How can one binder cover exposed aromatic and aliphatic side chains while also satisfying the arginines, lysine and glutamates around them? That is the problem posed by this site, built largely of strands and loops, on a winged helix-turn-helix protein from an unclassified Streptomyces.

Target sequence: MQAQMAQRMQDKREVWCLYVCIIPGRVAEWPEHYWPASHRGIPTIGQRGRVLKKLGYRRTLGAEPWDWQETEGRGGRVKLFASTEVIADA

Starting nanobody (VHH): QVQLQESGGGLVQAGGSLRLSCTASGRTSSIAVMGWFRQAPGKDREFVAAIIWSASTTDNAGSVKGRFTISRDNAKNTVYLQMNSLKPEDTAVYYCAANLFYIFRDDDNYAYWGQGTQVTVSS

Numbering runs sequentially along each chain, not by an antibody scheme. All structures and binding changes here are computed predictions, not measurements. Each mutant is built on, and compared with, the best design so far, called the template.

At the start, the binder's CDR2 lies against target I23, G25 and W30. Its CDR3 supplies the rest of the interface, with hydrophobic residues near target Y19, V27, W30 and F81, and aspartates paired with target R74.

## Mutant 1

What happens when D106N + D108T neutralizes two CDR3 aspartates?

The modelled interaction gets weaker. Binder D106 only grazes target R8 and M9, but D108 forms a salt bridge with target R74 and hydrogen-bonds to its backbone. Losing D108 is therefore the likelier cause, although the mutant cannot be placed reliably enough to check.

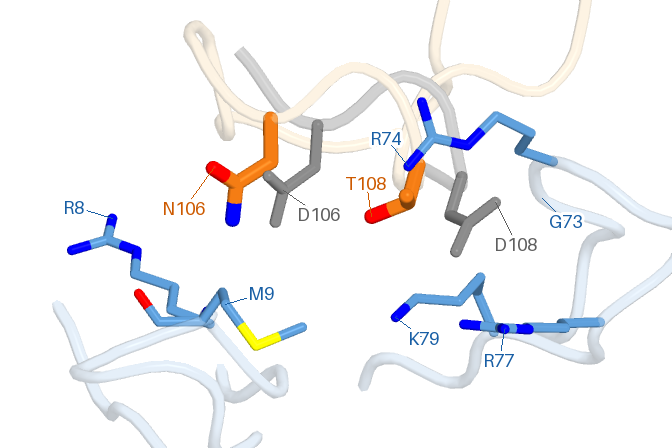
D106N + D108T near target R8, M9, R74 and K79, with old side chains in gray, new ones in orange and target residues in blue. Throughout, dashed lines are the polar contacts of just the one model drawn; the text follows the consensus of the predictions, so the two can differ.

## Mutant 2

How does S54T, which adds a methyl group in CDR2, fare?

It is predicted to be tolerated, scoring about level with the template, which is kept. Neither serine nor threonine makes a lasting contact with the target here.

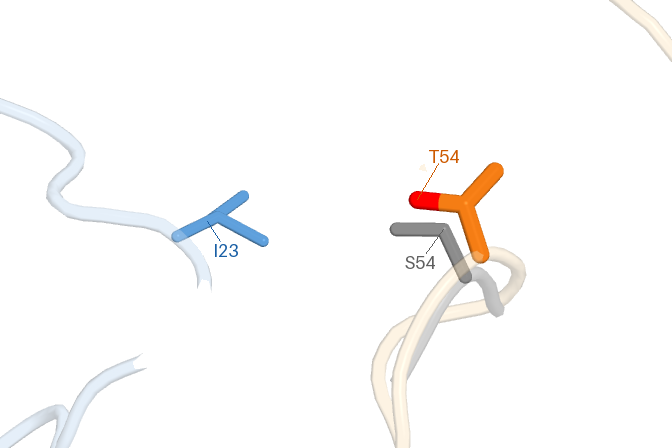
S54T, shown with target I23.

## Mutant 3

What follows from enlarging two CDR3 side chains with D106E + N109W?

The mutant scores above the template and replaces it. Glutamate keeps the charge but reaches one carbon farther, so binder E106 settles against target R8 and M9 and hydrogen-bonds to the M9 backbone. Where binder N109 meets only target F81, the broad tryptophan ring also covers A6, T71 and K79. Binder Y102 loses its backbone hydrogen bond to target Q4, but the added reach of one or both swaps seems to outweigh that.

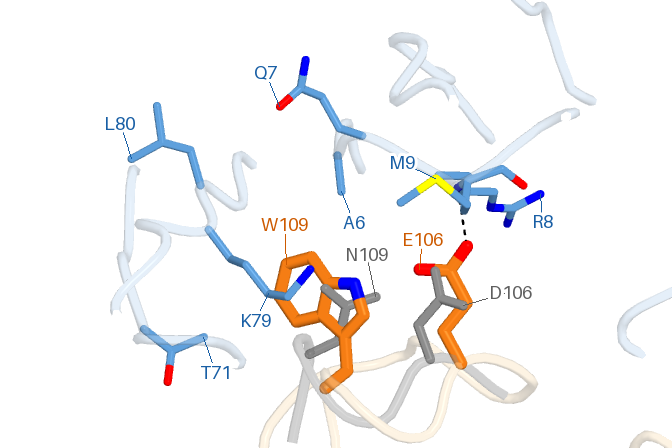
D106E + N109W among target A6, R8, M9, T71 and K79.

## Mutant 4

I103V + D108Q trims one CDR3 side chain and turns an acid into an amide. What is the effect?

The pair is predicted to be severely damaging, and no dependable complex emerges. In the template, I103 only brushes target A6 and Y19, whereas D108 forms salt bridges with target R74 and K79. Glutamine can hydrogen-bond but cannot supply the charge, which makes D108Q the main suspect.

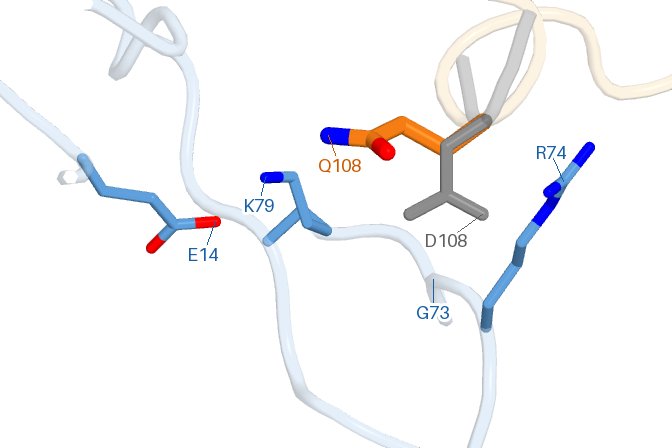
D108Q beside target E14, G73, R74 and K79.

## Mutant 5

How does the interface respond to the smaller side chains of A55G + F101T?

The modelled interaction gets much stronger, and both swaps carry forward. In CDR2, A55G gives up a faint contact with target I23. In CDR3, F101 rests on target Q69, T71 and F81, while threonine keeps only F81. Its neighbours adjust: binder Y102 exchanges a backbone hydrogen bond to target Y19 for one to Q4, and binder I103 now lies against target R8 and Y19. Removing the bulky ring may let the loop seat better.

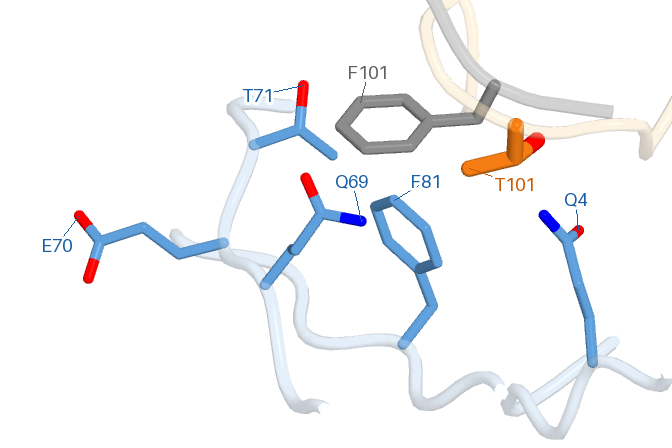
F101T near target Q4, Q69, T71 and F81.

## Mutant 6

What if T101I + E106Y makes CDR3 more hydrophobic?

The mutant scores far below the template. Isoleucine keeps target F81 and adds Q4, but neighbouring binder I103 leaves target R8 and Y19. Tyrosine still lies along target R8 and M9, without glutamate's charge or its hydrogen bond to the M9 backbone. Either a displaced loop or the lost polar interaction could be responsible.

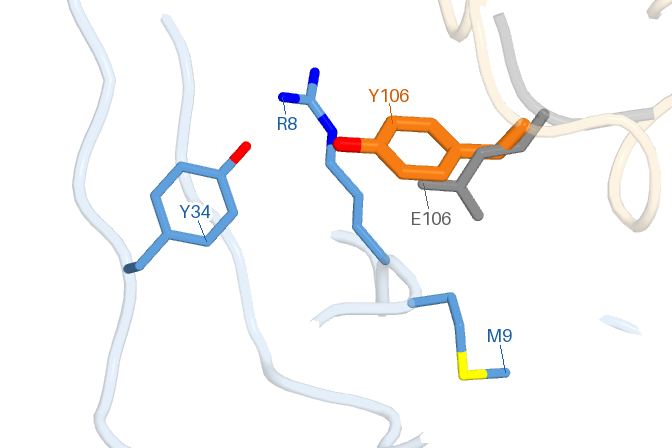
E106Y with target R8, M9 and Y34.

## Mutant 7

Where does the conservative pair D59E + T101S land?

It lands far below the template in predicted binding. The longer CDR2 acid turns a glancing contact with target V27 into a fuller one, and serine, like threonine, touches target F81. However, binder I103 loses target Y19, and binder W109 loses a hydrogen bond to the backbone of target Q7. Threonine's branch may help shape CDR3, though D59E could equally disturb the fit.

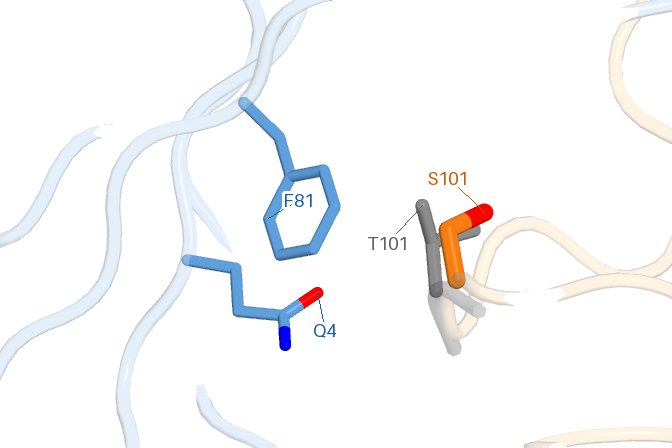
T101S next to target Q4 and F81.

## Mutant 8

What does A32S, a new hydroxyl in CDR1, do?

It is predicted to be advantageous and joins the template. Neither alanine nor serine touches the target consistently, so the contacts do not explain the gain.

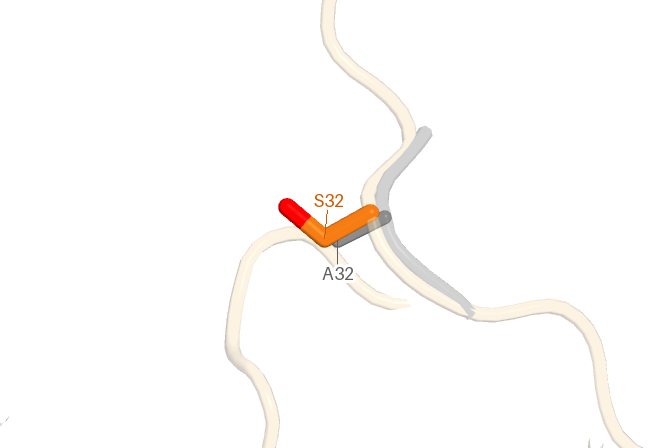
A32S, with no target residue close enough to draw.

## Mutant 9

What comes of exchanging two acids for tyrosine and isoleucine in D59Y + E106I?

The modelled interaction gets much weaker, and the binder's placement becomes uncertain. In CDR2, D59 only skims target V27, and a ring may not fit there. In CDR3, isoleucine cannot reproduce the hydrogen bond from E106 to the backbone of target M9, or complement the charge of target R8. The two effects cannot be separated.

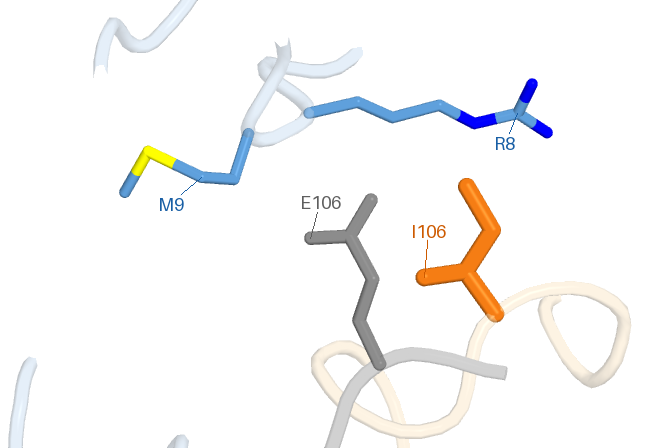
E106I beside target R8 and M9.

## Mutant 10

E106G + D108R removes one CDR3 side chain and reverses the charge of another. How does it compare?

It scores far below the template, with no trustworthy arrangement of the complex. Binder D108 sits near the like charge of target E14, but it also forms salt bridges with target R77 and K79. Arginine would probably be repelled by those basic residues, while glycine forfeits the side-chain contacts of E106 with target R8 and M9.

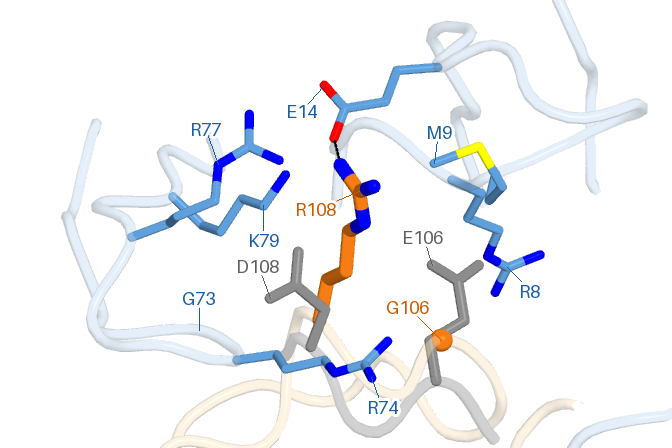
E106G + D108R among target R8, M9, E14, R74, R77 and K79.

## Mutant 11

What is the result of Y102F + I103L, which deletes a hydroxyl and moves a branch in CDR3?

The swaps are predicted to be highly damaging. Yet binder F102 keeps tyrosine's contacts with target Q4, C21, I23 and W30, and L103 still meets target R8 and Y19. Binder E106 trades packing against target M9 for a salt bridge with R8. These modest differences do not account for so large a drop.

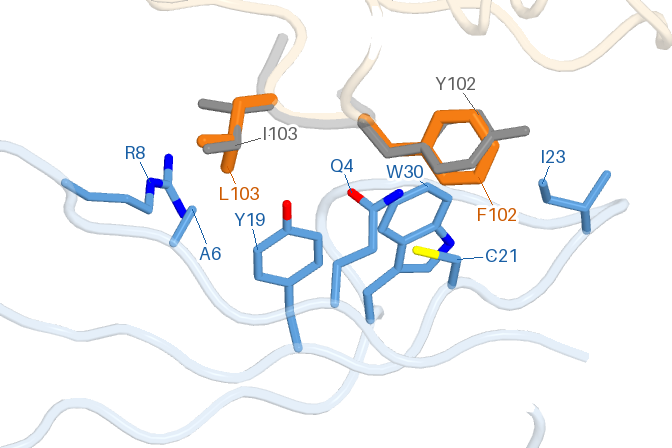
Y102F + I103L against target Q4, R8, Y19, C21, I23 and W30.

## Mutant 12

What happens when Y102N + F104V replaces two CDR3 rings?

The modelled interaction becomes far weaker. Asparagine retains target C21 and W30 but loses I23 and Q4, including the backbone hydrogen bond. Valine retains target V27 but, unlike phenylalanine, falls short of W30. New backbone hydrogen bonds appear elsewhere, but apparently cannot replace aromatic coverage of this hydrophobic patch.

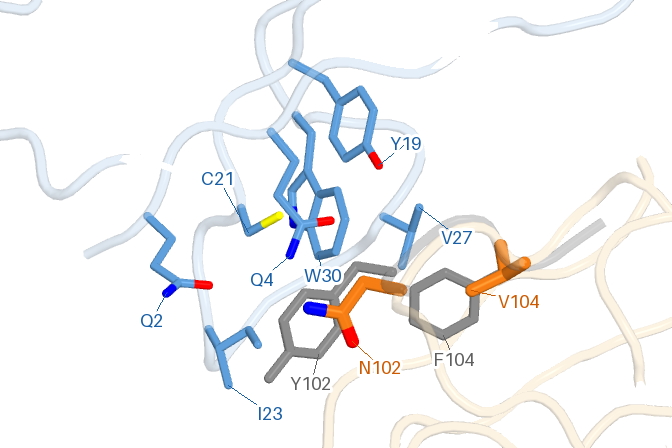
Y102N + F104V near target Q4, C21, I23, V27 and W30.

## Mutant 13

How does an extra CDR3 acid, L100D, perform?

It scores far below the template. Leucine lies against the ring of target F81, whereas aspartate hydrogen-bonds to target T71 instead. Binder Y102 also loses its hydrogen bond to target Q4, and binder I103 leaves target R8. A carboxylate is costly to strip of water, and the new hydrogen bond probably repays neither that cost nor the lost packing.

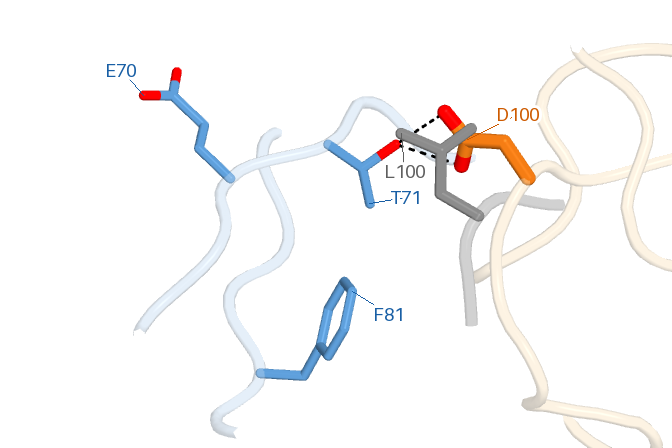
L100D with target E70, T71 and F81.

## Mutant 14

What does T101F, restoring the starting residue at this CDR3 position, bring?

The swap is predicted to be strongly damaging. The ring regains target Q69 and T71 alongside F81, but binder L100 loses target F81, and binder Y102 loses target W30 and its hydrogen bond to Q4. Phenylalanine seems to gain contacts at its neighbours' expense. This single swap also supports F101T as a major source of the gain in mutant 5.

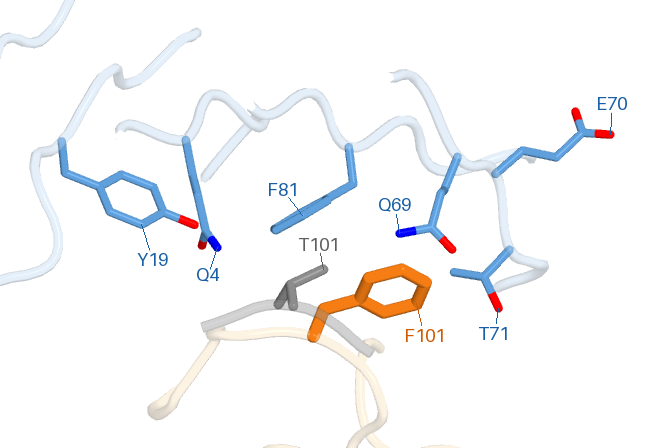
T101F among target Q4, Y19, Q69, T71 and F81.

## Mutant 15

What if I52N puts a polar side chain into CDR2?

The modelled interaction is essentially unchanged, and the template keeps I52. Isoleucine rests on target I23 and W30, while asparagine only grazes I23. That packing may contribute little, or a new salt bridge between binder E106 and target R8 may offset its loss.

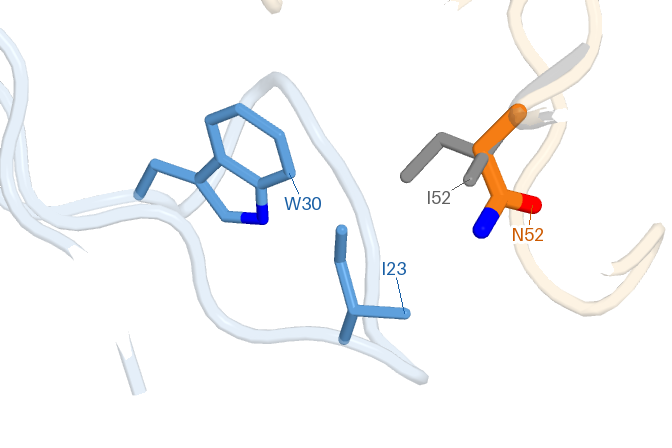
I52N beside target I23 and W30.

## Mutant 16

I52F + L100M keeps a CDR2 and a CDR3 position hydrophobic but changes their shapes. What follows?

The mutant scores far below the template and has no reliable position on the target. Phenylalanine may crowd target I23 and W30, where isoleucine fits and asparagine is tolerated. Alternatively, flexible methionine may cover target F81 less well than leucine does.

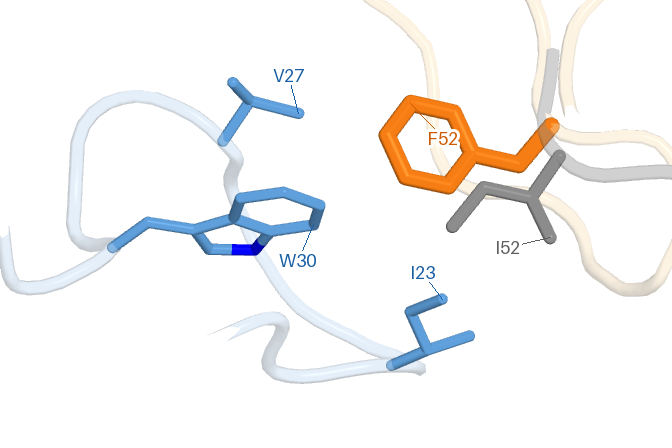
I52F near target I23, V27 and W30.

## Mutant 17

How do S56G + W109L, in CDR2 and CDR3 respectively, affect the complex?

They make the modelled interaction much weaker. Binder position 56 merely goes from no stable contact to brushing target P24. Binder W109, however, spans target A6, T71, K79, L80 and F81 and hydrogen-bonds to the Q7 backbone, while leucine reaches only K79. Losing the indole's flat surface and NH donor is the likelier explanation.

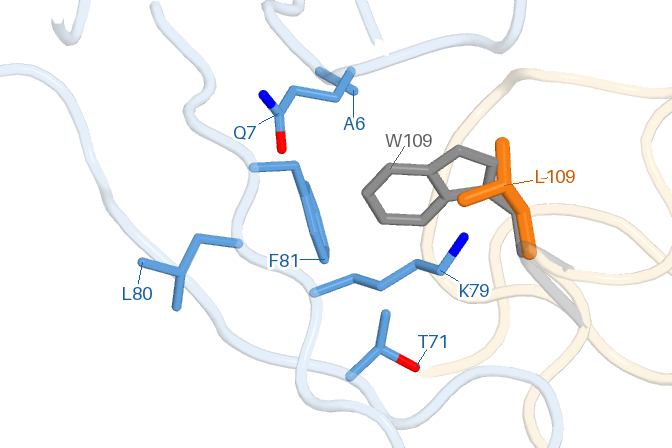
W109L among target A6, Q7, T71, K79, L80 and F81.

## Mutant 18

What is the effect of F104L + W109N in CDR3?

The mutant scores below the template. Leucine keeps target V27 but loses W30, and asparagine reduces tryptophan's broad footprint to light contact with target Q7 and K79. Binder E106 gains a salt bridge with target R8, which apparently does not make up for the missing rings.

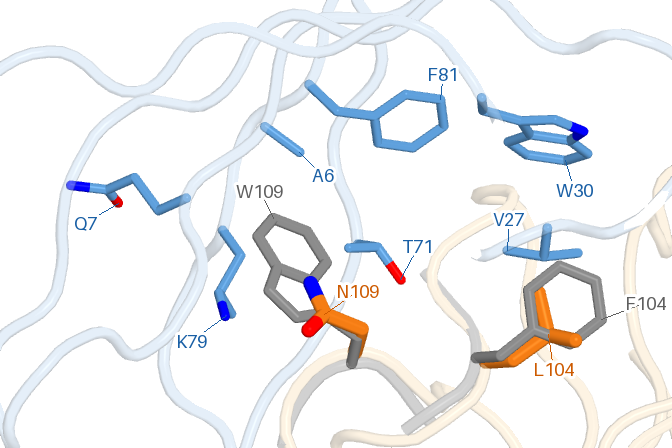
F104L + W109N with target Q7, V27, W30, K79 and F81.

## What the target wants

The best design is mutant 8, which carries A32S + A55G + F101T + D106E + N109W. It scores far above the starting nanobody, and its interface is predicted with confidence.

Final sequence: QVQLQESGGGLVQAGGSLRLSCTASGRTSSISVMGWFRQAPGKDREFVAAIIWSGSTTDNAGSVKGRFTISRDNAKNTVYLQMNSLKPEDTAVYYCAANLTYIFREDDWYAYWGQGTQVTVSS

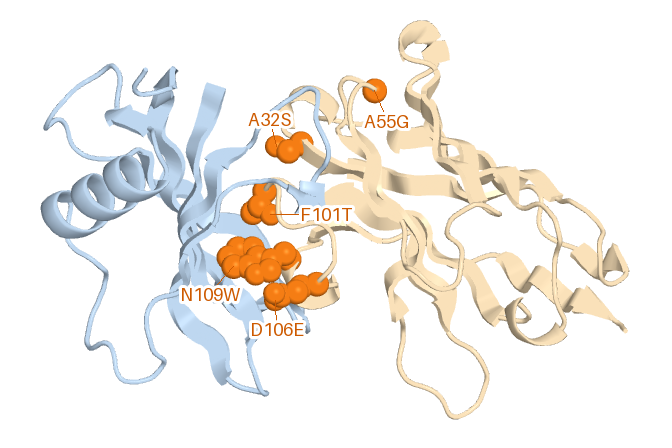
The whole final complex, with the target in pale blue, the binder in pale orange and side chains that differ from the start as orange spheres.

The predictions favor an interface carried by CDR3. Binder Y102 and F104 spread aromatic rings over the patch formed by target C21, I23, V27 and W30. Binder L100 covers target F81, I103 meets target R8 and Y19, and W109 combines broad packing with a hydrogen bond to the backbone of target Q7. At binder position 101, compact threonine is preferred to phenylalanine, while serine and isoleucine appear only in unfavorable pairs.

They also favor acids facing the target's basic residues: E106 reaching target R8 and the M9 backbone, D108 pairing with target R77 and K79, and the untested D107 pairing with target R74. Outside CDR3, binder S32 helps for no evident reason, while threonine at 54 and asparagine at 52 are tolerated.

The modelled results argue against an acid at binder position 100, a ring at 101, loss of charge at 106 or 108, and smaller residues in place of the aromatics at 102, 104 and 109. Even the mild Y102F + I103L is disfavored. Of these warnings, only those for 100 and 101 rest on single swaps, and the others are inferred from pairs.